# An antibody Fv on a microvirus nonstructural protein

The surface this antibody covers on a nonstructural protein from Microvirus sp. consists mostly of β-strands, bordered by loops and short stretches of helix. It offers hydrophobic side chains, scattered polar groups and exposed backbone.

Target sequence: MLKDMFTVFDAAAKTFCIPFFSENISTAMRAFQYAANDPQSEISKYPADYTLFHFGTFDHSTCEITTITPAALANALTLVIKPEVNTDV

Starting Fv: VH: DVQLQESGPSLVKPSQTLSLTCSVTGDSITRHYWSWIRKFPGNRLEYMGYVYRSGDTGYNPSLKSRISITRDTSKNQYYLDLNSVTTEDTATYYCANNNEGYWGQGTLVTVSA VL: DIVLTQSPATLSVTPGNSVSLSCRASQSVSFLLHWYQQKSHESPRLLIKFVDQSISGIPSRFSGSGSGTDFTLSINSVETEDFGMYFCQQPSPQSMTFGGGTKLEIK

Backbone model:
């Protein structure tokens, strides 16, 4: 019954964004990678400024929040999908 | 108050499996990230992988075919298994929760015939 | 796939002098870089987190700088207790890597 809690640090604003939940680390990373490659998102425009953090869990049955020291999971720049170079193979 | 201690054999023969235990006191291994790191002769550090609170694991790609990190939450222990070892696996092995800054004291494992 | 390259491999210094240790990343890690010290027969100790943030209990003579791909650990007025290995680290749990280390030794 635990959900993982994530946030994104905006280095230009020097603030953490509104937290969000995800089923697990993999789904949070997938969503963050999508945002890093979505032309409409601020994250894709300035990916070096945004870092995904994992900072706790939410117990869905008790409404209890348990925090950890925020763990930096990835900077968005490392998740930008570079255009494939066509090698004609 | 949080303590990690490695245990296991100090000598392993080539081609065998290296198996180590990390015993954790003062915190639950169902929280955080718990990892294995080794230091080779010549002082190079290598991150081997982790187990997360969910039981999910992540491994260094260079070791992925040979490594397994598991846990026993009832004993508050997590484990390293490294298959098919060679003399190049001789190292001091540490268990760690790097995000919180907890390290074990390290255990030297020598792989030799 | 991030490689951290530390230089020099060995740095000899007379106590009282200041030194700088270099860490270079193969691609940008933004501010996700930590520095560790490891003395003989001890476990690694965190000195600096996120490039330049101090750690409680670490002497103020240790400081960090840099961003992106080029990072420096500075030790002002090296003391005899400072000799040992120094490692930079990219700390993300899913992709953690360490630099090759710099040995700081007495000249």
């Amino acid at each position: 019954m635990l959900k993982d809690m994530f946030t994104v640090f905006d280095a230009a604003a020097k603030t953490f964004c509104i937290p969000f939940f995800s089923e697990n680390i993999s789904t949070a990373m997938r969503a963050f990678q999508y945002a890093a490659n979505d032309p409409q998102s601020e994250i894709s425009k300035y990916p070096a400024d945004y870092t995904l953090f994992h900072f706790g869990t939410f117990d869905h049955s008790t409404c209890e929040i348990t925090t950890i020291t925020p763990a930096a999971l990835a900077n968005a720049l490392t998740l930008v999908i570079k255009p494939e170079v066509n090698t004609d193979v | 108050d949080v303590q990690l201690q490695e245990s296991g054999p100090s000598l392993v023969k080539p081609s065998q499996t290296l198996s180590l235990t990390c015993s954790v006191t003062g915190d639950s291994i169902t929280r955080h990230y718990w990892s294995w790191i080794r230091k080779f002769p010549g002082n190079r550090l290598e991150y081997m992988g982790y187990v997360y609170r969910s039981g999910d694991t992540g491994y260094n790609p260079s070791l992925k075919s040979r490594i397994s990190i598991t846990r026993d939450t009832s004993k508050n222990q997590y484990y390293l298994d490294l298959n098919s070892v060679t003399t190049e696996d001789t190292a001091t092995y540490y268990c760690a929760n790097n995000n919180e800054g907890y390290w074990g004291q390290g255990t030297l494992v020598t792989v030799s015939a | 796939d991030i490689v951290l390259t530390q230089s020099p491999a060995t740095l000899s210094v007379t106590p009282g002098n200041s030194v700088s240790l270099s860490c270079r990343a193969s691609q940008s890690v933004s501010f996700l870089l930590h520095w560790y010290q490891q003395k003989s027969h001890e476990s690694p100790r965190l000195l600096i987190k996120f490039v330049d943030q101090s750690i409680s209990g670490i002497p103020s003579r240790f400081s960090g700088s840099g961003s992106g791909t080029d990072f420096t650990l500075s030790i002002n007025s090296v003391e005899t207790e400072d000799f040992g290995m120094y490692f930079c680290q990219q700390p993300s749990p899913q992709s953690m890597t360490f630099g090759g280390g710099t040995k700081l030794e007495i000249k």

All structures here are computed rather than measured, and every verdict on binding is a prediction from the modeled interface. Residues are numbered sequentially along each chain, not by an antibody numbering scheme. Each mutant is built on, and compared with, the best design so far, called the template.

## 1. Heavy-chain S54→E

Heavy-chain S54→E, in CDR-H2, is predicted to improve binding. Neither the serine nor the glutamate makes a steady contact with the target, so the contacts do not explain this result. The mutant becomes the template.

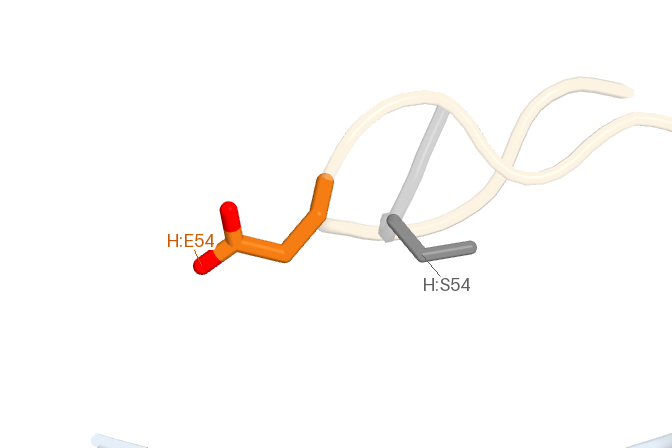
Heavy-chain S54→E, with no target residue near enough to draw; close-ups show the old side chain in gray, the new one in orange and target residues in blue. These views use one predicted model apiece and draw its polar contacts as dashes; the text goes by what most predictions agree on, which may be fewer bonds.

## 2. Light-chain S92→F

Light-chain S92→F brings a predicted loss. This CDR-L3 serine hydrogen-bonds to the backbone of target A72 and L73. Phenylalanine lies along the target strand from A72 to N75 but cannot form those bonds, and light-chain S30 loses its hold on target N75. The wider packing apparently fails to repay what is given up, and the template stands.

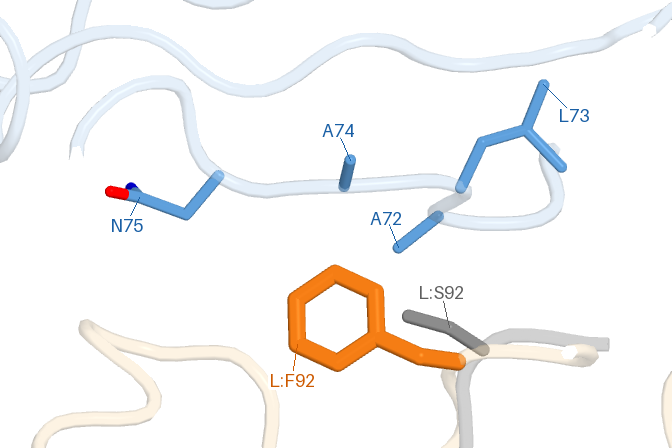
Light-chain S92→F with target A72, L73, A74 and N75.

## 3. Heavy-chain Y33→T

Heavy-chain Y33→T is predicted to impair binding severely. The CDR-H1 tyrosine rests against target I25, H54 and A71 and hydrogen-bonds to H54, whereas threonine only grazes I25. Some CDR-H3 and CDR-L3 contacts also vanish, though heavy-chain H32 gains a bond to the backbone of target T69. Threonine is probably too short to bridge the gap, and Y33 stays.

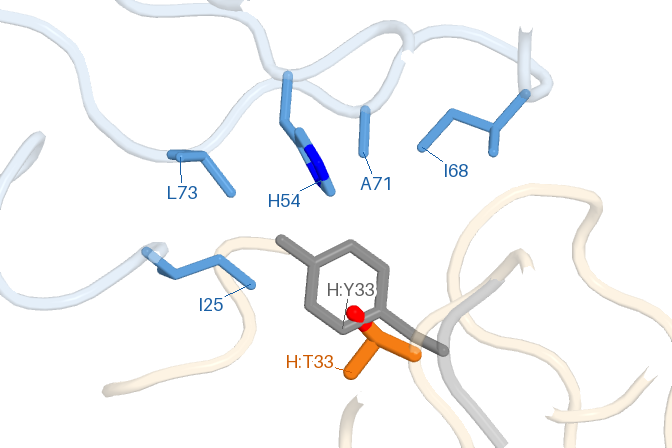
Heavy-chain Y33→T with target I25, H54, I68, A71 and L73.

## 4. Heavy-chain R53→K and light-chain S92→N

Together, heavy-chain R53→K and light-chain S92→N give a large predicted loss. In CDR-H2, lysine keeps the arginine's salt bridge to target D4 but no longer packs against target L2. The asparagine bonds to the backbone of target L73 but not A72, and light-chain S30 loses its hydrogen bond to target N75. Either mutation could be responsible, and neither is kept.

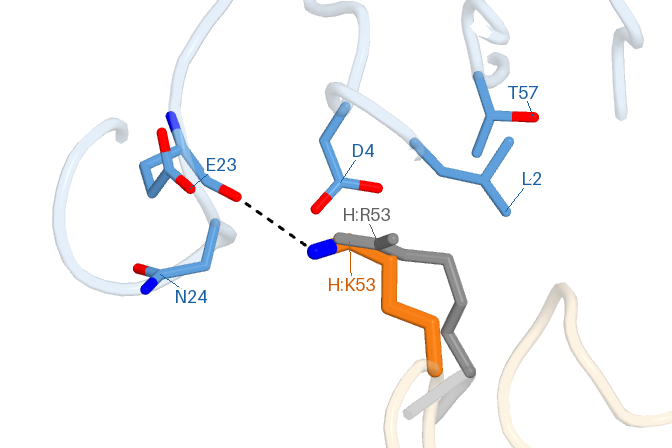
Heavy-chain R53→K with target L2, D4, E23, N24 and T57.

## 5. Heavy-chain E100→D

With heavy-chain E100→D, predicted binding is essentially unchanged. The CDR-H3 glutamate packs against target T69 and hydrogen-bonds to both its side chain and its backbone. Aspartate, one methylene shorter, keeps only the side-chain bond, which suggests that the other contacts add little. The template retains E100.

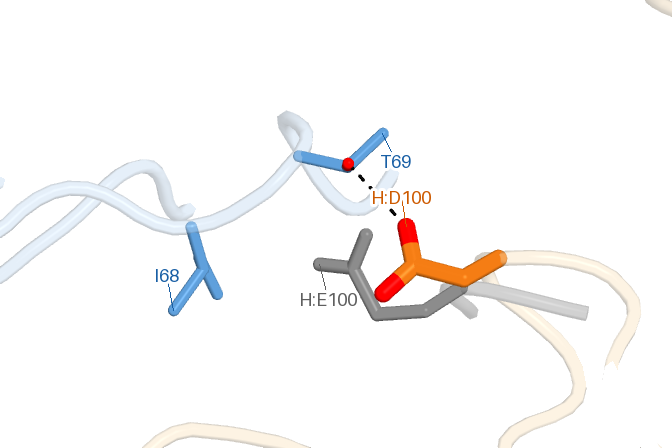
Heavy-chain E100→D with target I68 and T69.

## 6. Heavy-chain Y50→F

Heavy-chain Y50→F is predicted to be about neutral. Both rings merely brush target I25 from CDR-H2, so removing the hydroxyl breaks no bond to the target. The mutation is not carried forward.

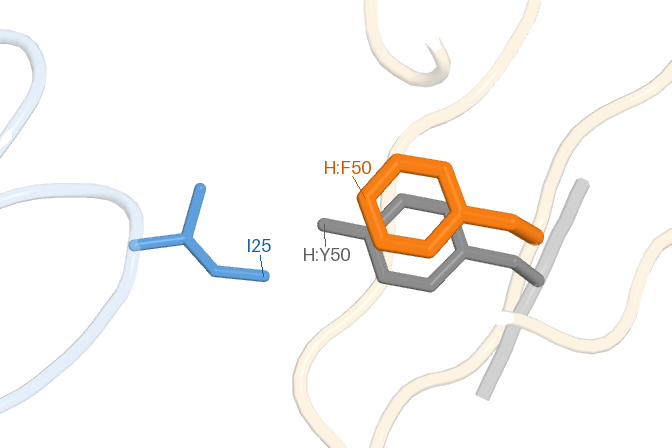
Heavy-chain Y50→F with target I25.

## 7. Heavy-chain R53→I

A large predicted loss follows heavy-chain R53→I. Isoleucine has no charge to pair with target D4 and hardly reaches target L2 or T57; neighboring heavy-chain Y52 also stops packing against D4. Arginine, which stays, probably suits this spot because it offers both a positive charge for the aspartate and a long side chain to lie against the leucine.

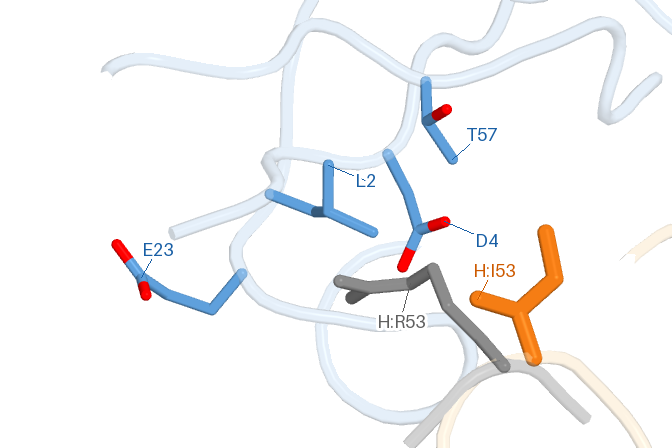
Heavy-chain R53→I with target L2, D4, E23 and T57.

## 8. Light-chain P93→L

Light-chain P93→L yields a predicted gain. Both residues pack against target L73, but with leucine the CDR-L3 backbone hydrogen-bonds to the backbone of target A72 and L73. Light-chain Q94 joins this pairing at L73 and reaches target M29, while light-chain F31 meets target A11. In exchange, light-chain S30 leaves target N75 and light-chain L32 leaves target A72.

Proline has no amide hydrogen and restricts the backbone, so replacing it plausibly lets the loop pair with the target strand. This mutant is the new template.

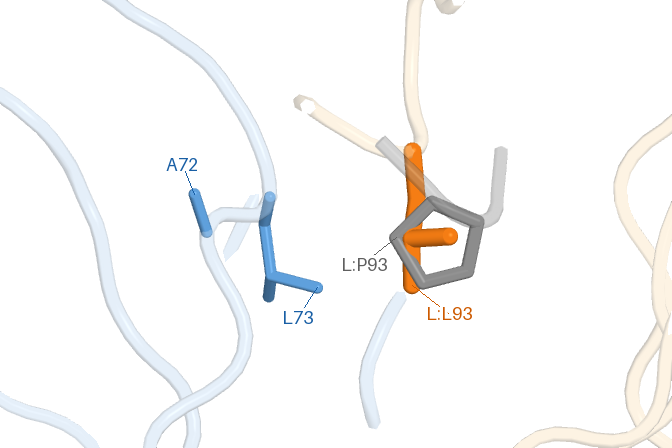
Light-chain P93→L with target A72 and L73.

## 9. Heavy-chain Y33→R

Heavy-chain Y33→R leaves predicted binding about where it was. Arginine gives up the tyrosine's packing against target H54, A71 and L73, yet still lies against I25 and hydrogen-bonds to H54. Set beside the threonine mutant, this suggests that reach and a polar tip matter more here than an aromatic ring. The template keeps Y33.

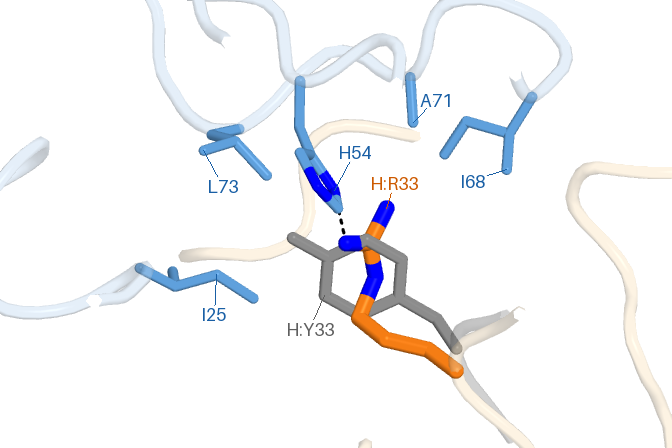
Heavy-chain Y33→R with target I25, H54, I68, A71 and L73.

## 10. Light-chain S30→V

Light-chain S30→V is predicted to impair binding sharply. The CDR-L1 serine hydrogen-bonds to the backbone of target A48, while valine can only press against that residue. Light-chain F31 also loses target A11, although heavy-chain R31 picks up target T66. A nonpolar group likely leaves the A48 backbone without its partner, and S30 is retained.

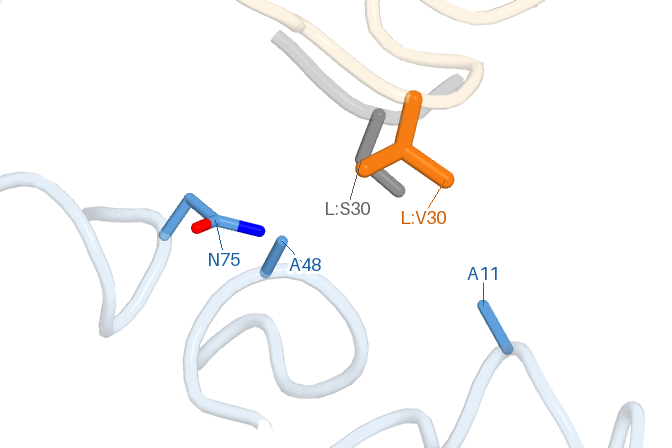
Light-chain S30→V with target A11, A48 and N75.

## 11. Light-chain P91→L

For light-chain P91→L, the predicted loss is large. Either residue scarcely touches target A72, and the changes appear elsewhere. Light-chain Q94 loses its backbone bond to target L73, light-chain F31 leaves target A11, and heavy-chain N99 leaves target A71. This proline may hold CDR-L3 in shape, or leucine may crowd the nearby loops. The template is unchanged.

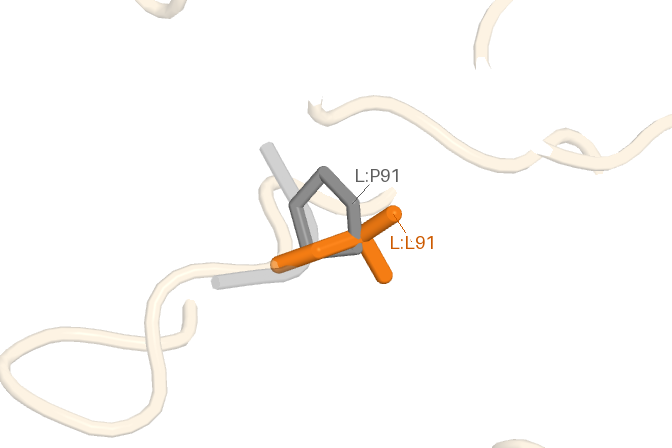
Light-chain P91→L, with no target residue near enough to draw.

## 12. Heavy-chain N99→V and light-chain S92→A

The combination of heavy-chain N99→V and light-chain S92→A is predicted to improve binding. In CDR-H3, valine trades the asparagine's bond to the backbone of target T69 for packing against that residue, and still contacts target A71. Light-chain S92, which in this template only packs against target A72, gives way to an alanine that skims A72 to A74.

Heavy-chain D56 gains target I25 and light-chain Q94 packs against target L73, while heavy-chain Y52 loses packing on target D4 and heavy-chain E100 loses its bond to the T69 backbone. Better nonpolar fit may explain the result, but neither mutation can be credited alone. Both enter the template.

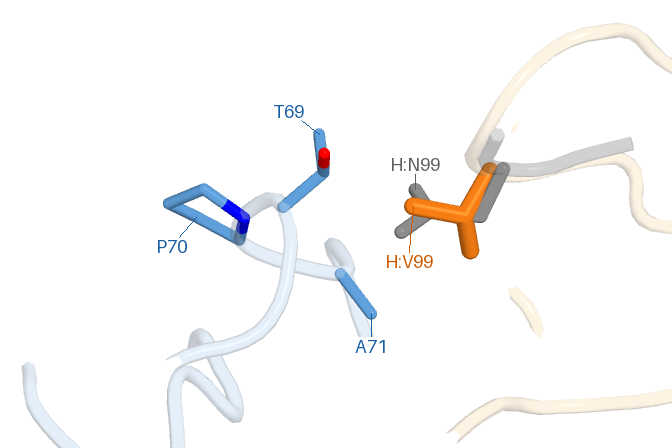
Heavy-chain N99→V with target T69, P70 and A71.

## 13. Light-chain F31→E/L93→A

Light-chain F31→E/L93→A produces a predicted loss. The CDR-L1 phenylalanine sits against target F9 and F53, an aromatic patch where glutamate finds no steady contact. Alanine at light-chain 93 preserves the backbone pairing with target A72 and L73 but loses the leucine's packing against L73. Both mutations remove hydrophobic contact, so their shares cannot be separated. The template stands.

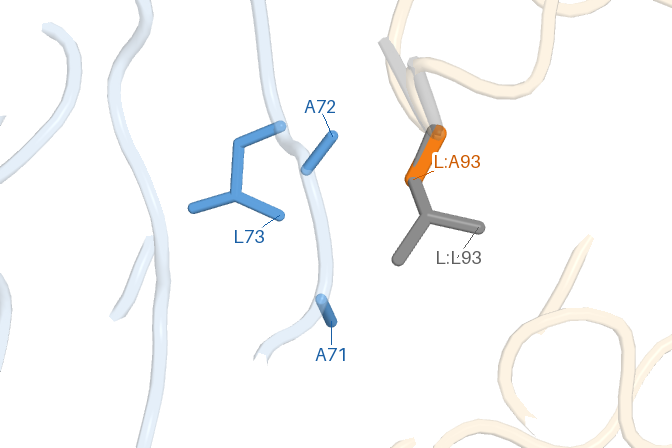
Light-chain L93→A with target A71, A72 and L73.

## 14. Light-chain S28→E

Light-chain S28→E makes no appreciable difference to predicted binding. Serine and glutamate alike only graze target A48 and L77 from CDR-L1. This rim position seems to tolerate a charge without profiting from it, and S28 remains.

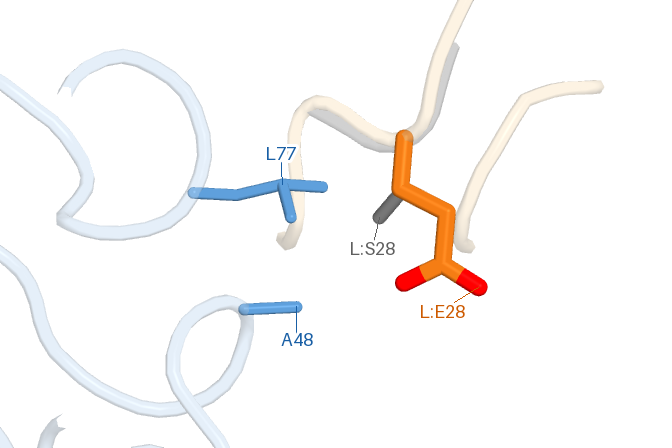
Light-chain S28→E with target A48 and L77.

## 15. Light-chain L32→Y

Predicted binding is greatly impaired by light-chain L32→Y. The CDR-L1 leucine fits against target T51 and N75; tyrosine keeps T51 but exchanges N75 for F53. Light-chain F31 then loses target F53, light-chain S30 loses its bond to target A48, and heavy-chain H32 leaves target I68. Light-chain I2 gains target T78. The larger ring appears to displace its neighbors, and the template keeps leucine.

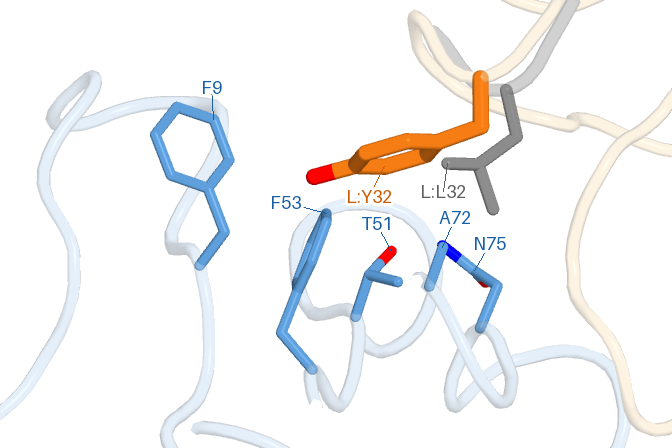
Light-chain L32→Y with target F9, T51, F53, A72 and N75.

## 16. Light-chain A92→S/L93→I

Light-chain A92→S/L93→I is predicted to impair binding. Serine, like alanine, makes only glancing contact with the target strand. Isoleucine still packs against target L73 and bonds to the A72 backbone, but the backbone bond to L73 is gone. Light-chain Q94 also loses target A74, and heavy-chain D56 loses target I25. Isoleucine's β-branch may disturb the pairing, although the serine could contribute too. Neither mutation is adopted.

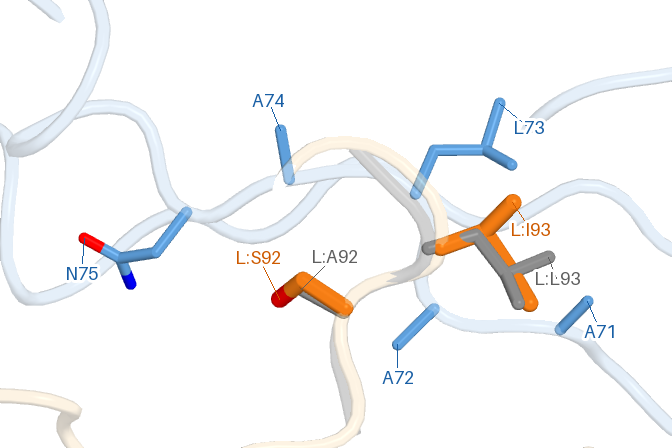
Light-chain L93→I/A92→S with target A71, A72, L73, A74 and N75.

## 17. Heavy-chain Y52→H and light-chain F50→P

Pairing heavy-chain Y52→H with light-chain F50→P causes a large predicted loss. The CDR-H2 tyrosine hydrogen-bonds to target D4 and H54 and packs against I25 and H54; the shorter histidine keeps only I25. In CDR-L2, proline loses the phenylalanine's contact with target F53 and makes no steady replacement. Either change could account for the result, and the template stays.

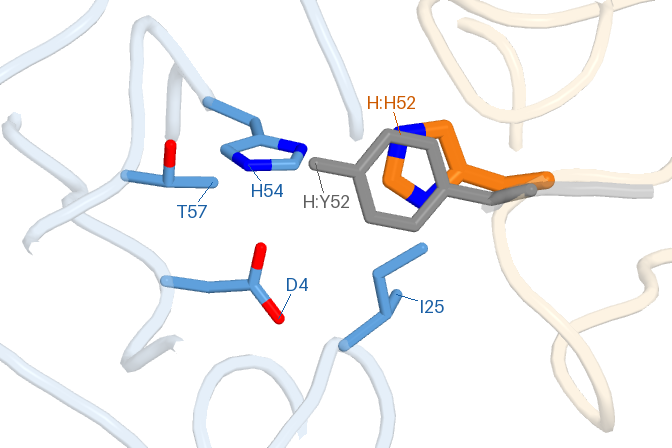
Heavy-chain Y52→H with target D4, I25, H54 and T57.

## What this target wants from a binder

The best design carries heavy-chain S54→E/N99→V and light-chain S92→A/P93→L. It is predicted to bind far better than the starting Fv, and its interface is modeled with confidence.

Final Fv: VH: DVQLQESGPSLVKPSQTLSLTCSVTGDSITRHYWSWIRKFPGNRLEYMGYVYREGDTGYNPSLKSRISITRDTSKNQYYLDLNSVTTEDTATYYCANNVEGYWGQGTLVTVSA VL: DIVLTQSPATLSVTPGNSVSLSCRASQSVSFLLHWYQQKSHESPRLLIKFVDQSISGIPSRFSGSGSGTDFTLSINSVETEDFGMYFCQQPALQSMTFGGGTKLEIK

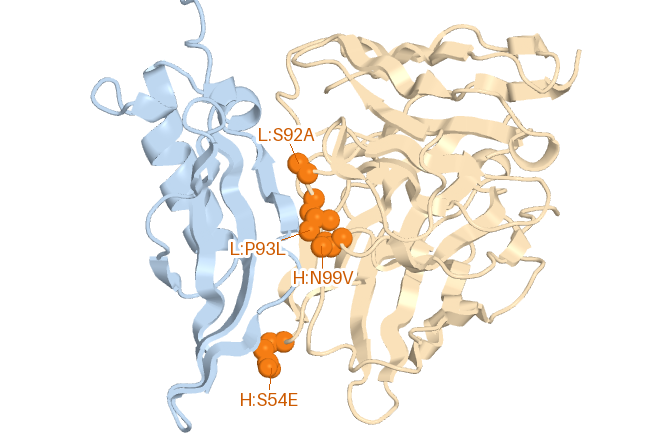
The final complex, with the target in pale blue, the binder in pale orange and side chains that differ from the start as orange spheres.

Around target D4, I25 and H54, the predictions favor long side chains with polar tips: arginine at heavy-chain 53 for the salt bridge, and tyrosine or arginine at heavy-chain 33. Heavy-chain Y52 bonds to the same patch, though it is never varied alone. Heavy-chain E54 is favored for reasons the contacts do not reveal.

Along target T69 to A74, the predictions favor a CDR-L3 backbone free to pair with the strand, with leucine at light-chain 93 and proline kept at 91. Heavy-chain V99 and light-chain A92 are favored as a pair. Near target A48 and T51, they favor a small hydrogen-bonding residue at light-chain 30 and leucine at 32. Light-chain F31 and F50 cover the aromatic patch at target F9 and F53, although the evidence for each comes from a double mutant.

The changes to avoid, on these predictions, are short side chains at heavy-chain 33, an uncharged one at heavy-chain 53, a nonpolar one at light-chain 30, leucine at light-chain 91, and bulky rings at light-chain 32 or 92.